# Antibody Fv mutations against Roundabout 1

Target, Roundabout 1 from Desmophyllum pertusum: MAVPPQFTETLDRVIKVTYNSVASISCRVFGFPAPTIVWSRGLVSLPQGRTTITNGTLNISNFSPQDSGTYQCKATNKLGYVRALTTLIYAKPGKNQ

Starting Fv, with heavy (HC) and light (LC) chains each numbered sequentially: VH: QVQLVQSGAEVKKPGSSVKVSCKASGYTFTRYSMHWVRQAPGQGLEWIGYILPRNDATEYNQKFKDKATITADESTNTAYMELSSLRSEDTAVYYCARLDDGFAYWGQGTLVTVSS VL: DIQMTQSPSTLSASVGDRVTITCSASSSVEYYHWYQQKPGKAPKLLIYTVDFLQSGVPARFSGSGSGTEFTLTISSLQPDDFATYYCHQTDDTPLTFGQGTKVEVK

Predicted structure:
Amino acid sequence: MAVPPQFTETLDRVIKVTYNSVASISCRVFGFPAPTIVWSRGLVSLPQGRTTITNGTLNISNFSPQDSGTYQCKATNKLGYVRALTTLIYAKPGKNQ
Amino acid sequence: QVQLVQSGAEVKKPGSSVKVSCKASGYTFTRYSMHWVRQAPGQGLEWIGYILPRNDATEYNQKFKDKATITADESTNTAYMELSSLRSEDTAVYYCARLDDGFAYWGQGTLVTVSS
Amino acid sequence: DIQMTQSPSTLSASVGDRVTITCSASSSVEYYHWYQQKPGKAPKLLIYTVDFLQSGVPARFSGSGSGTEFTLTISSLQPDDFATYYCHQTDDTPLTFGQGTKVEVK
Repeated sequence: MAVPPQFTETLDRVIKVTYNSVASISCRVFGFPAPTIVWSRGLVSLPQGRTTITNGTLNISNFSPQDSGTYQCKATNKLGYVRALTTLIYAKPGKNQ
Repeated sequence: QVQLVQSGAEVKKPGSSVKVSCKASGYTFTRYSMHWVRQAPGQGLEWIGYILPRNDATEYNQKFKDKATITADESTNTAYMELSSLRSEDTAVYYCARLDDGFAYWGQGTLVTVSS
Repeated sequence: DIQMTQSPSTLSASVGDRVTITCSASSSVEYYHWYQQKPGKAPKLLIYTVDFLQSGVPARFSGSGSGTEFTLTISSLQPDDFATYYCHQTDDTPLTFGQGTKVEVK
């Protein structure tokens, strides 16, 4: 039976990412037919050559301060969509507490 | 140090056109959309439209689609907005702004005065 | 089109007052921002995406809200804070602003 998209895990509202690391954010969704997942940053382009999206997981390699911002995961099937935001914030290298 | 520097004030007659420039520096020009916002004297802010310089994609507020034409030149990191068939109600300050989550960076504004 | 309605249109206040400005969207938005503008100057981003404080903005400014109802709060008004404030949404084009709230000396 068809099921509209629904999040199976809550997306963290804020994620701190250190300089030059990999940011990895997973958008975990259930639906039938299986939803199509799209990551975007509003009207800002995702980092060219440093972004991959695999199985709903956004990866940004070599994270830099310009990559800080609010990203959206949107999951869509023929019954509708859900979306969630997560804000990636550059954190200077140093002590992690 | 992101900077947006706009062209100077213009005084125009009704029926003419004007082209306002917005020169960007301190960031990768093609990565961010460039937006235009107007403010008539004593009035609030109105969004006109944007261009994404990487592929020249544009979108306009329906109110301005027959009035404004937005372009960009990657070789000079400059966005342009041309206003056609000027009327007195087009008198306003026109701003360029770079969109991050919100408009974090604005040009200084260009006053366009349309008078007979 | 998403309409943004600010309240109040004008607010008289004294230094030290707590000031609250509200904005109502005609449909649910998530990319919601606040700007300050002084005469003859470009707007300045204060708060982005509901409640994130823009770099260099004093901590007395805060944002809150969700869905269609959003507020900007100045915890203790300073002389530099007499200005016009705008809410703004960037969820959908046209990227609409509220009509503005002028905060002026009582």

All structures and binding outcomes here were predicted, not measured.

## Step 1: LC Glu30Pro, Asp51Tyr

LC Glu30 (CDR-L1) formed a salt bridge with target Arg83 and touched Leu85, while LC Asp51 (CDR-L2) paired with target Arg13. The predicted change was about neutral, so the starting design remained the template, the base for further mutations. Both new residues lay against their old partners, suggesting that packing could replace these charge pairs.

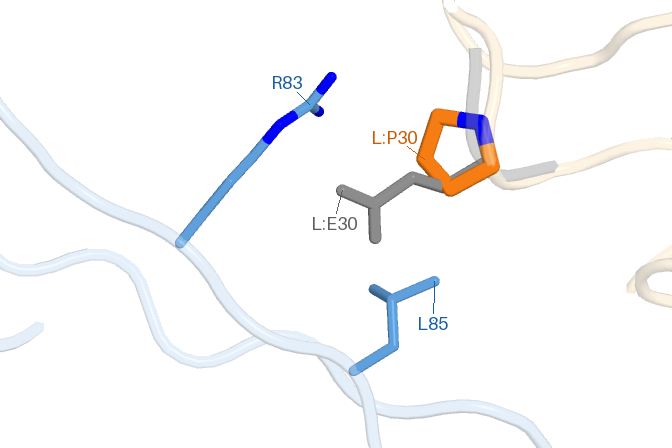
LC Glu30Pro with target Arg83 and Leu85 (old side chain gray, new orange, target blue). Here and below, any dashes link polar atoms that lie close in one sampled model; the discussion ignores those that don't recur across predictions.

## Step 2: HC Tyr50Glu, Asp100Ser; LC Tyr31Ile, Phe52Leu

HC Tyr50 (CDR-H2) rested on target Leu43, and HC Asp100 (CDR-H3) grazed Val44. LC Tyr31 contacted target Thr70 and Leu85, and LC Phe52 covered Arg13, Val14 and Thr87. Together, the mutations appeared to strongly disfavor predicted binding. No reliable complex emerged, perhaps because three aromatic contacts were removed at once.

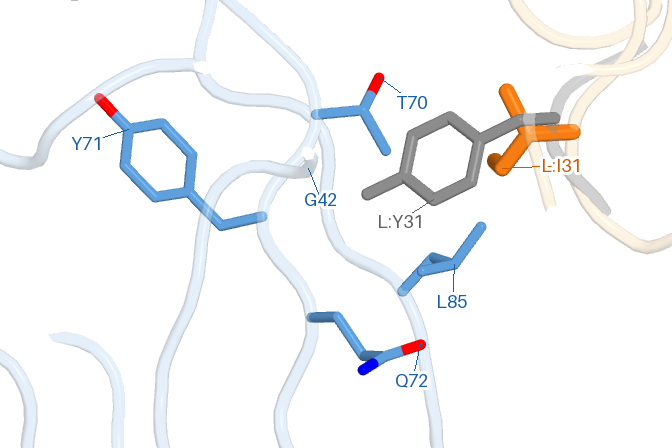
LC Tyr31Ile, overlaid on the earlier pose, with target Thr70, Gln72 and Leu85.

## Step 3: HC Tyr32Met, His35Leu; LC Ser28Val, Asp91Phe

HC Tyr32 (CDR-H1) touched target Val44 and hydrogen-bonded to Gln66's backbone. HC His35 and LC Ser28 skimmed target Leu43 and Arg83, respectively, and LC Asp91 (CDR-L3) salt-bridged Arg83. Following these mutations, modelled binding was severely impaired. The pose was uncertain, though losing the charge on LC Asp91 plausibly contributed.

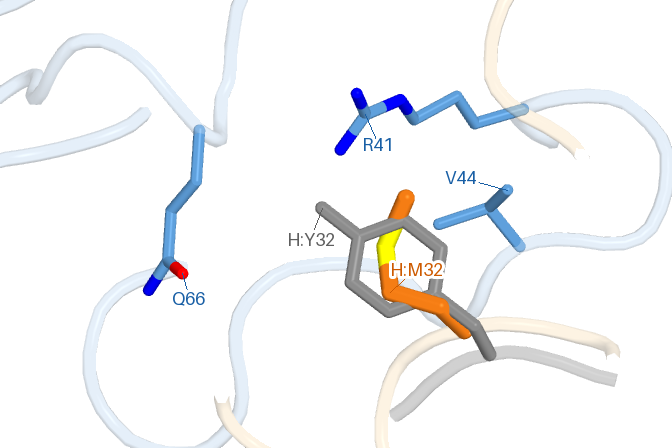
HC Tyr32Met with target Arg41, Val44 and Gln66.

## Step 4: HC Tyr32Trp; LC Glu30Leu

HC Tyr32 lay by target Val44 and Gln66, and LC Glu30 by Arg83 and Leu85. These changes greatly increased predicted affinity and gave a new template. HC Trp32 packed against target Val44 and Gln66, and LC Leu30 against Arg83 and Leu85. Added nonpolar contact may have outweighed the lost salt bridge and hydrogen bonds, but neither mutation was tested alone.

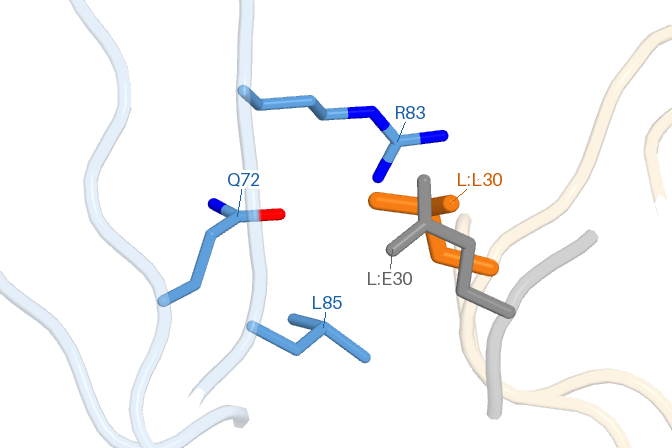
LC Glu30Leu with target Gln72, Arg83 and Leu85.

## Step 5: HC Arg31Asn, Trp32Ile, Leu52Tyr, Asp100Tyr

HC Arg31 (CDR-H1) contacted target Ser45 and Pro47 and salt-bridged Asp67, despite the like charges of Arg41 and Arg50 nearby. HC Trp32 covered target Val44 and Gln66, HC Leu52 brushed Leu43 and Ser45, and HC Asp100 now paired with Arg41. Predicted binding went down, and the template stayed. HC Asn31 kept only target Ser45, and HC Ile32 only Val44. The new tyrosines added hydrogen bonds, apparently too little to offset the lost packing and salt bridges.

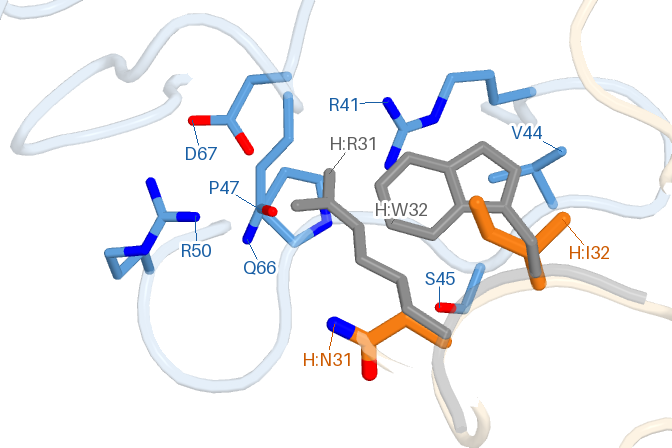
HC Arg31Asn and Trp32Ile with target Val44, Ser45, Gln66 and Asp67.

## Step 6: HC Arg31Phe, Tyr50Ser, Leu52Val; LC Leu30Lys

HC Arg31 reached target Ser45 and Asp67, HC Tyr50 and Leu52 bordered Leu43, and LC Leu30 met Arg83 and Leu85. The prediction was a major setback. No pose could be trusted, but placing lysine beside target Arg83 may have introduced repulsion.

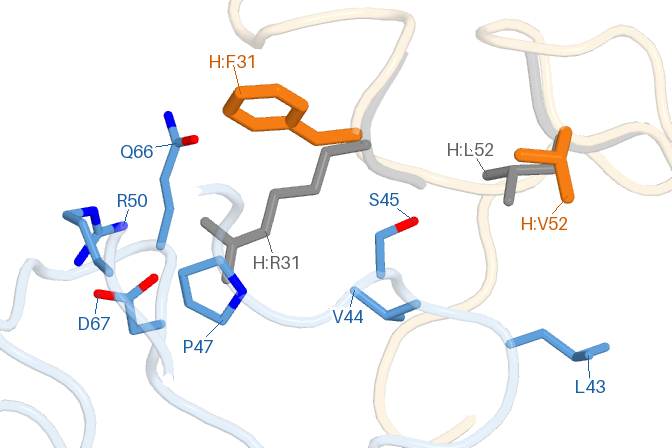
HC Arg31Phe and Leu52Val, overlaid on the earlier pose, with target Leu43, Ser45 and Asp67.

## Step 7: HC Trp32Tyr; LC Leu30Asp, Tyr31Leu, Thr90Asn

HC Trp32 touched target Val44 and Gln66, LC Leu30 touched Arg83 and Leu85, and LC Tyr31 touched Thr70 and Leu85. LC Thr90 had no lasting contact. As a set, the mutations appeared highly unfavorable for computed binding. HC Tyr32 lost target Gln66, while LC Leu31 kept both partners. LC Asp30 lost target Arg83 despite its opposite charge, so this site may prefer nonpolar bulk.

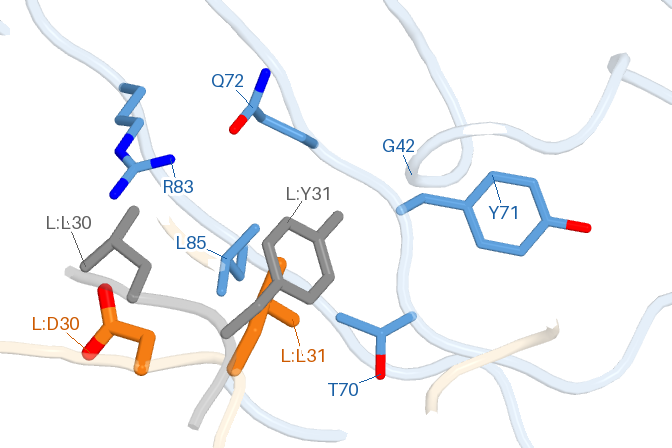
LC Tyr31Leu and Leu30Asp with target Thr70, Arg83 and Leu85.

## Step 8: HC Tyr50Trp, Asp100Glu; LC Val29Tyr, Asp91Asn

HC Tyr50 sat against target Leu43, and HC Asp100 paired with Arg41. LC Val29 grazed target Arg83, the salt-bridge partner of LC Asp91. Afterwards, predicted binding was far weaker. No dependable pose was found; crowding by larger side chains or the neutralized LC Asp91 could have been responsible.

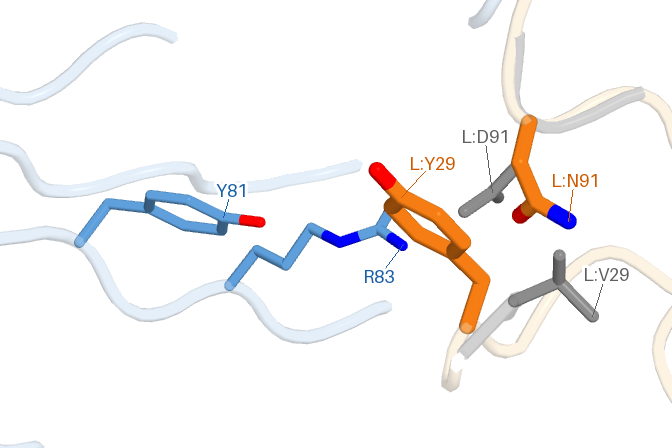
LC Val29Tyr and Asp91Asn, overlaid on the earlier pose, with target Tyr81 and Arg83.

## Step 9: HC Trp32Ile, His35Tyr

HC Trp32 lay across target Val44 and Gln66, and HC His35 just reached Leu43. The changes sharply decreased expected affinity. HC Ile32 held no stable contact, HC Tyr35 gained nothing, and HC Arg31 lost its bonds to target Ser45, suggesting that CDR-H1 had loosened.

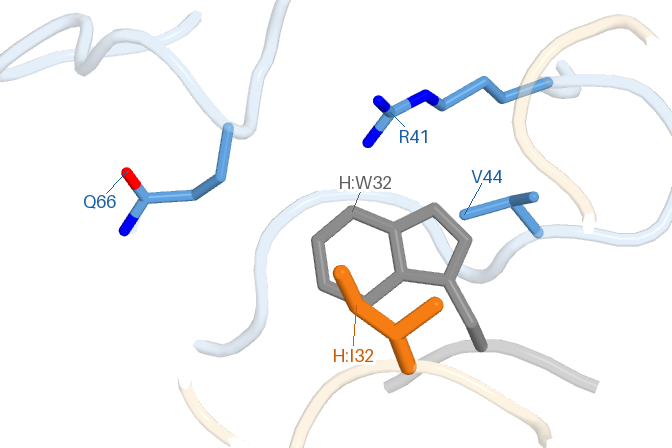
HC Trp32Ile with target Arg41, Val44 and Gln66.

## Step 10: HC Thr28Tyr, Ser33Ala

HC Thr28 skimmed target Gln66, while HC Ser33 touched Leu43 and hydrogen-bonded to its backbone. The predicted direction was steeply downward. HC Tyr28 remained peripheral and HC Ala33 lost target Leu43, so the serine hydroxyl may have helped position the loop.

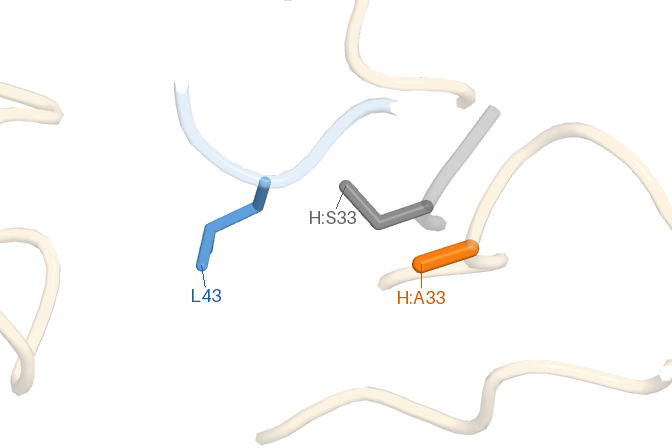
HC Ser33Ala with target Leu43.

## Step 11: HC Arg31Tyr; LC Tyr31Ser

HC Arg31 engaged target Ser45, Pro47 and Asp67, and LC Tyr31 covered Thr70 and Leu85. The modelled result was a setback. HC Tyr31 hydrogen-bonded to target Arg41 and Asp67 and touched Pro47 and Gln66, but LC Ser31 only brushed Leu85. Losing the LC ring or the HC salt bridge could explain the decline.

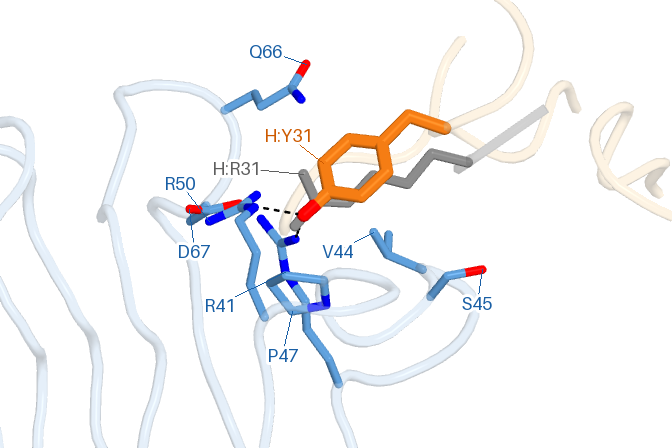
HC Arg31Tyr with target Arg41, Pro47, Gln66 and Asp67.

## Step 12: HC Tyr27Phe, Ser33Val; LC Leu30Val, Thr49Val

HC Tyr27 had no consistent contact, and HC Ser33 bonded to target Leu43. LC Leu30 met target Arg83 and Leu85, and LC Thr49 (CDR-L2) met Arg13 and Thr70. Taken together, these appeared to disfavor predicted binding heavily. The complex could not be placed reliably, possibly because valine lacks the hydroxyls of serine and threonine and the reach of leucine.

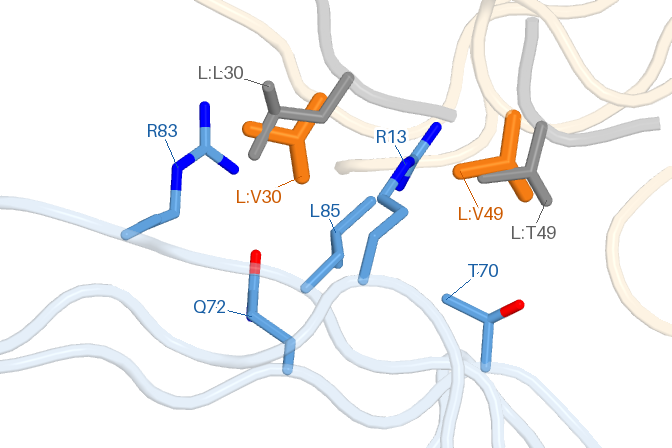
LC Leu30Val and Thr49Val with target Arg13, Thr70, Arg83 and Leu85.

## Step 13: HC Asp101Glu; LC Asp91Thr

HC Asp101 (CDR-H3) hydrogen-bonded to the backbone and side chain of target Thr70, and LC Asp91 paired with Arg83. With both mutated, modelled binding was greatly impaired. HC Glu101 preserved those bonds, whereas LC Thr91 scarcely reached target Arg83, making the lost salt bridge the likelier cause.

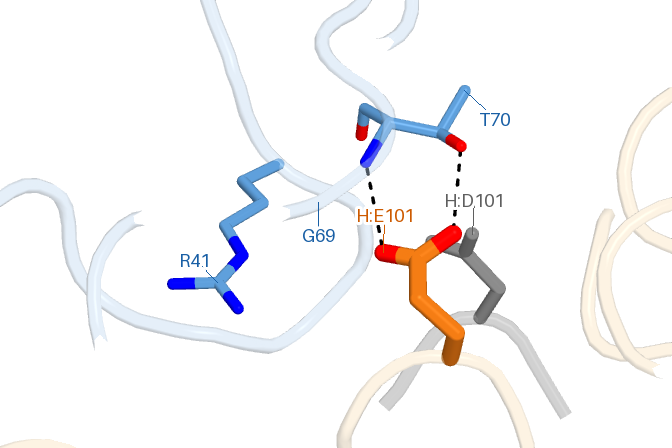
HC Asp101Glu with target Arg41, Gly69 and Thr70.

## Step 14: HC Arg31Ser, Tyr50Ser

HC Arg31 contacted target Ser45, Pro47 and Asp67, and HC Tyr50 leaned on Leu43. The pair decreased predicted affinity. Both serines seemed too short to hold the target, and HC Ser33 also lost its bond to target Leu43.

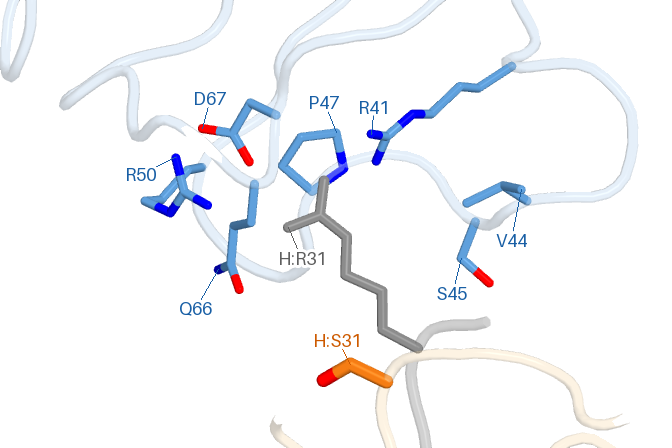
HC Arg31Ser with target Ser45, Pro47 and Asp67.

## Step 15: HC Trp32Tyr; LC Asp51Ser, Phe52Ile, Leu95Trp

HC Trp32 covered target Val44 and Gln66. LC Asp51 paired with target Arg13, LC Phe52 spanned Arg13, Val14 and Thr87, and LC Leu95 (CDR-L3) grazed Leu43. Predicted binding moved upward, and this became the template. HC Tyr32 kept only target Val44, LC Ile52 kept only Thr87, and LC Ser51 and Trp95 made marginal contact. Elsewhere, LC Tyr31 gained a hydrogen bond to target Gln72, while HC Arg31 traded Ser45 and Pro47 for Val44. These contacts did not clearly explain the gain, but tryptophan at HC position 32 was evidently dispensable.

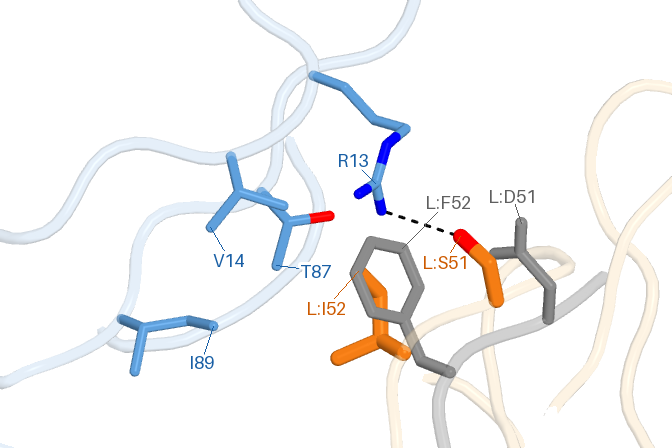
LC Phe52Ile and Asp51Ser with target Arg13, Val14 and Thr87.

## Step 16: HC Ala57Lys; LC Tyr32Val

Neither HC Ala57 (CDR-H2) nor LC Tyr32 (CDR-L1) touched the target consistently. The prediction was an improvement, and both mutations were kept. The replacements also stayed off the target, so contacts offered no explanation; an indirect effect on loop shape was possible.

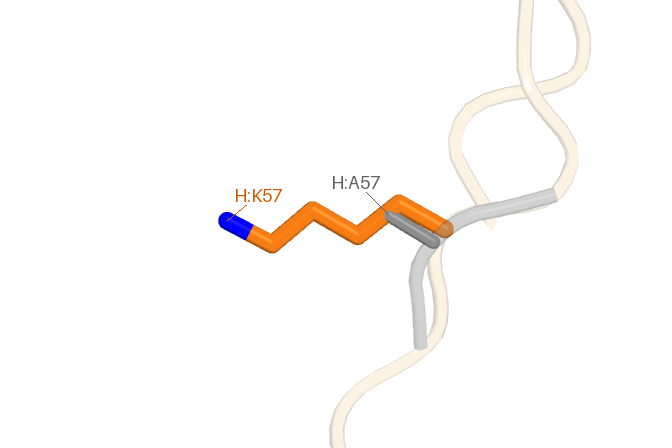
HC Ala57Lys, with no target residue close enough to draw.

## Final design

The step 16 design was best overall, with a confidently modelled interface and far better predicted binding than the start. It carried HC Ala57Lys and LC Glu30Leu, Tyr32Val, Asp51Ser, Phe52Ile and Leu95Trp.

Final sequence: VH: QVQLVQSGAEVKKPGSSVKVSCKASGYTFTRYSMHWVRQAPGQGLEWIGYILPRNDKTEYNQKFKDKATITADESTNTAYMELSSLRSEDTAVYYCARLDDGFAYWGQGTLVTVSS VL: DIQMTQSPSTLSASVGDRVTITCSASSSVLYVHWYQQKPGKAPKLLIYTVSILQSGVPARFSGSGSGTEFTLTISSLQPDDFATYYCHQTDDTPWTFGQGTKVEVK

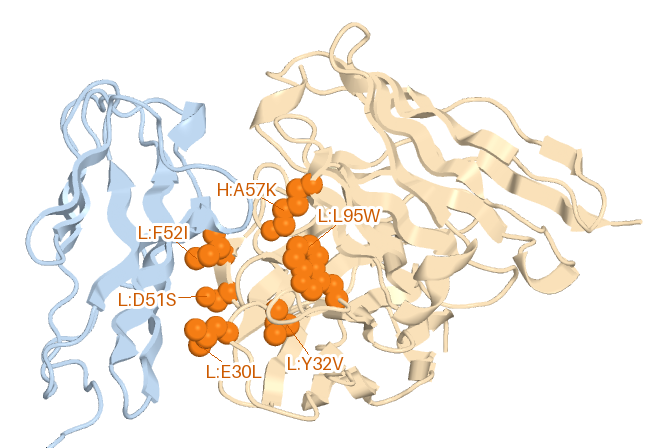
The final complex, with target pale blue, binder pale orange and mutated side chains as orange spheres.

## What the predictions favored

On the target's loop, the predictions favored HC Tyr50, Leu99 and a small, polar Ser33 around Leu43, with HC Arg31 and an aromatic HC residue 32 against Val44.

On the target's strands, they favored nonpolar LC Leu30 over Arg83 and Leu85, acidic LC Asp91 opposite Arg83, and aromatic LC Tyr31 at Gln72 and Leu85. HC Asp101 and LC Thr49 supplied hydrogen bonds to target Thr70, while LC Tyr48 and Ile52 covered Thr87. Target Arg13 accepted neutral LC Ser51 as a partner.

The predictions disfavored designs that neutralized LC Asp91, put lysine or aspartate at LC position 30, or replaced HC Arg31, Ser33, Tyr50 or LC Tyr31. Every step combined mutations, so these single-position preferences remained inferences.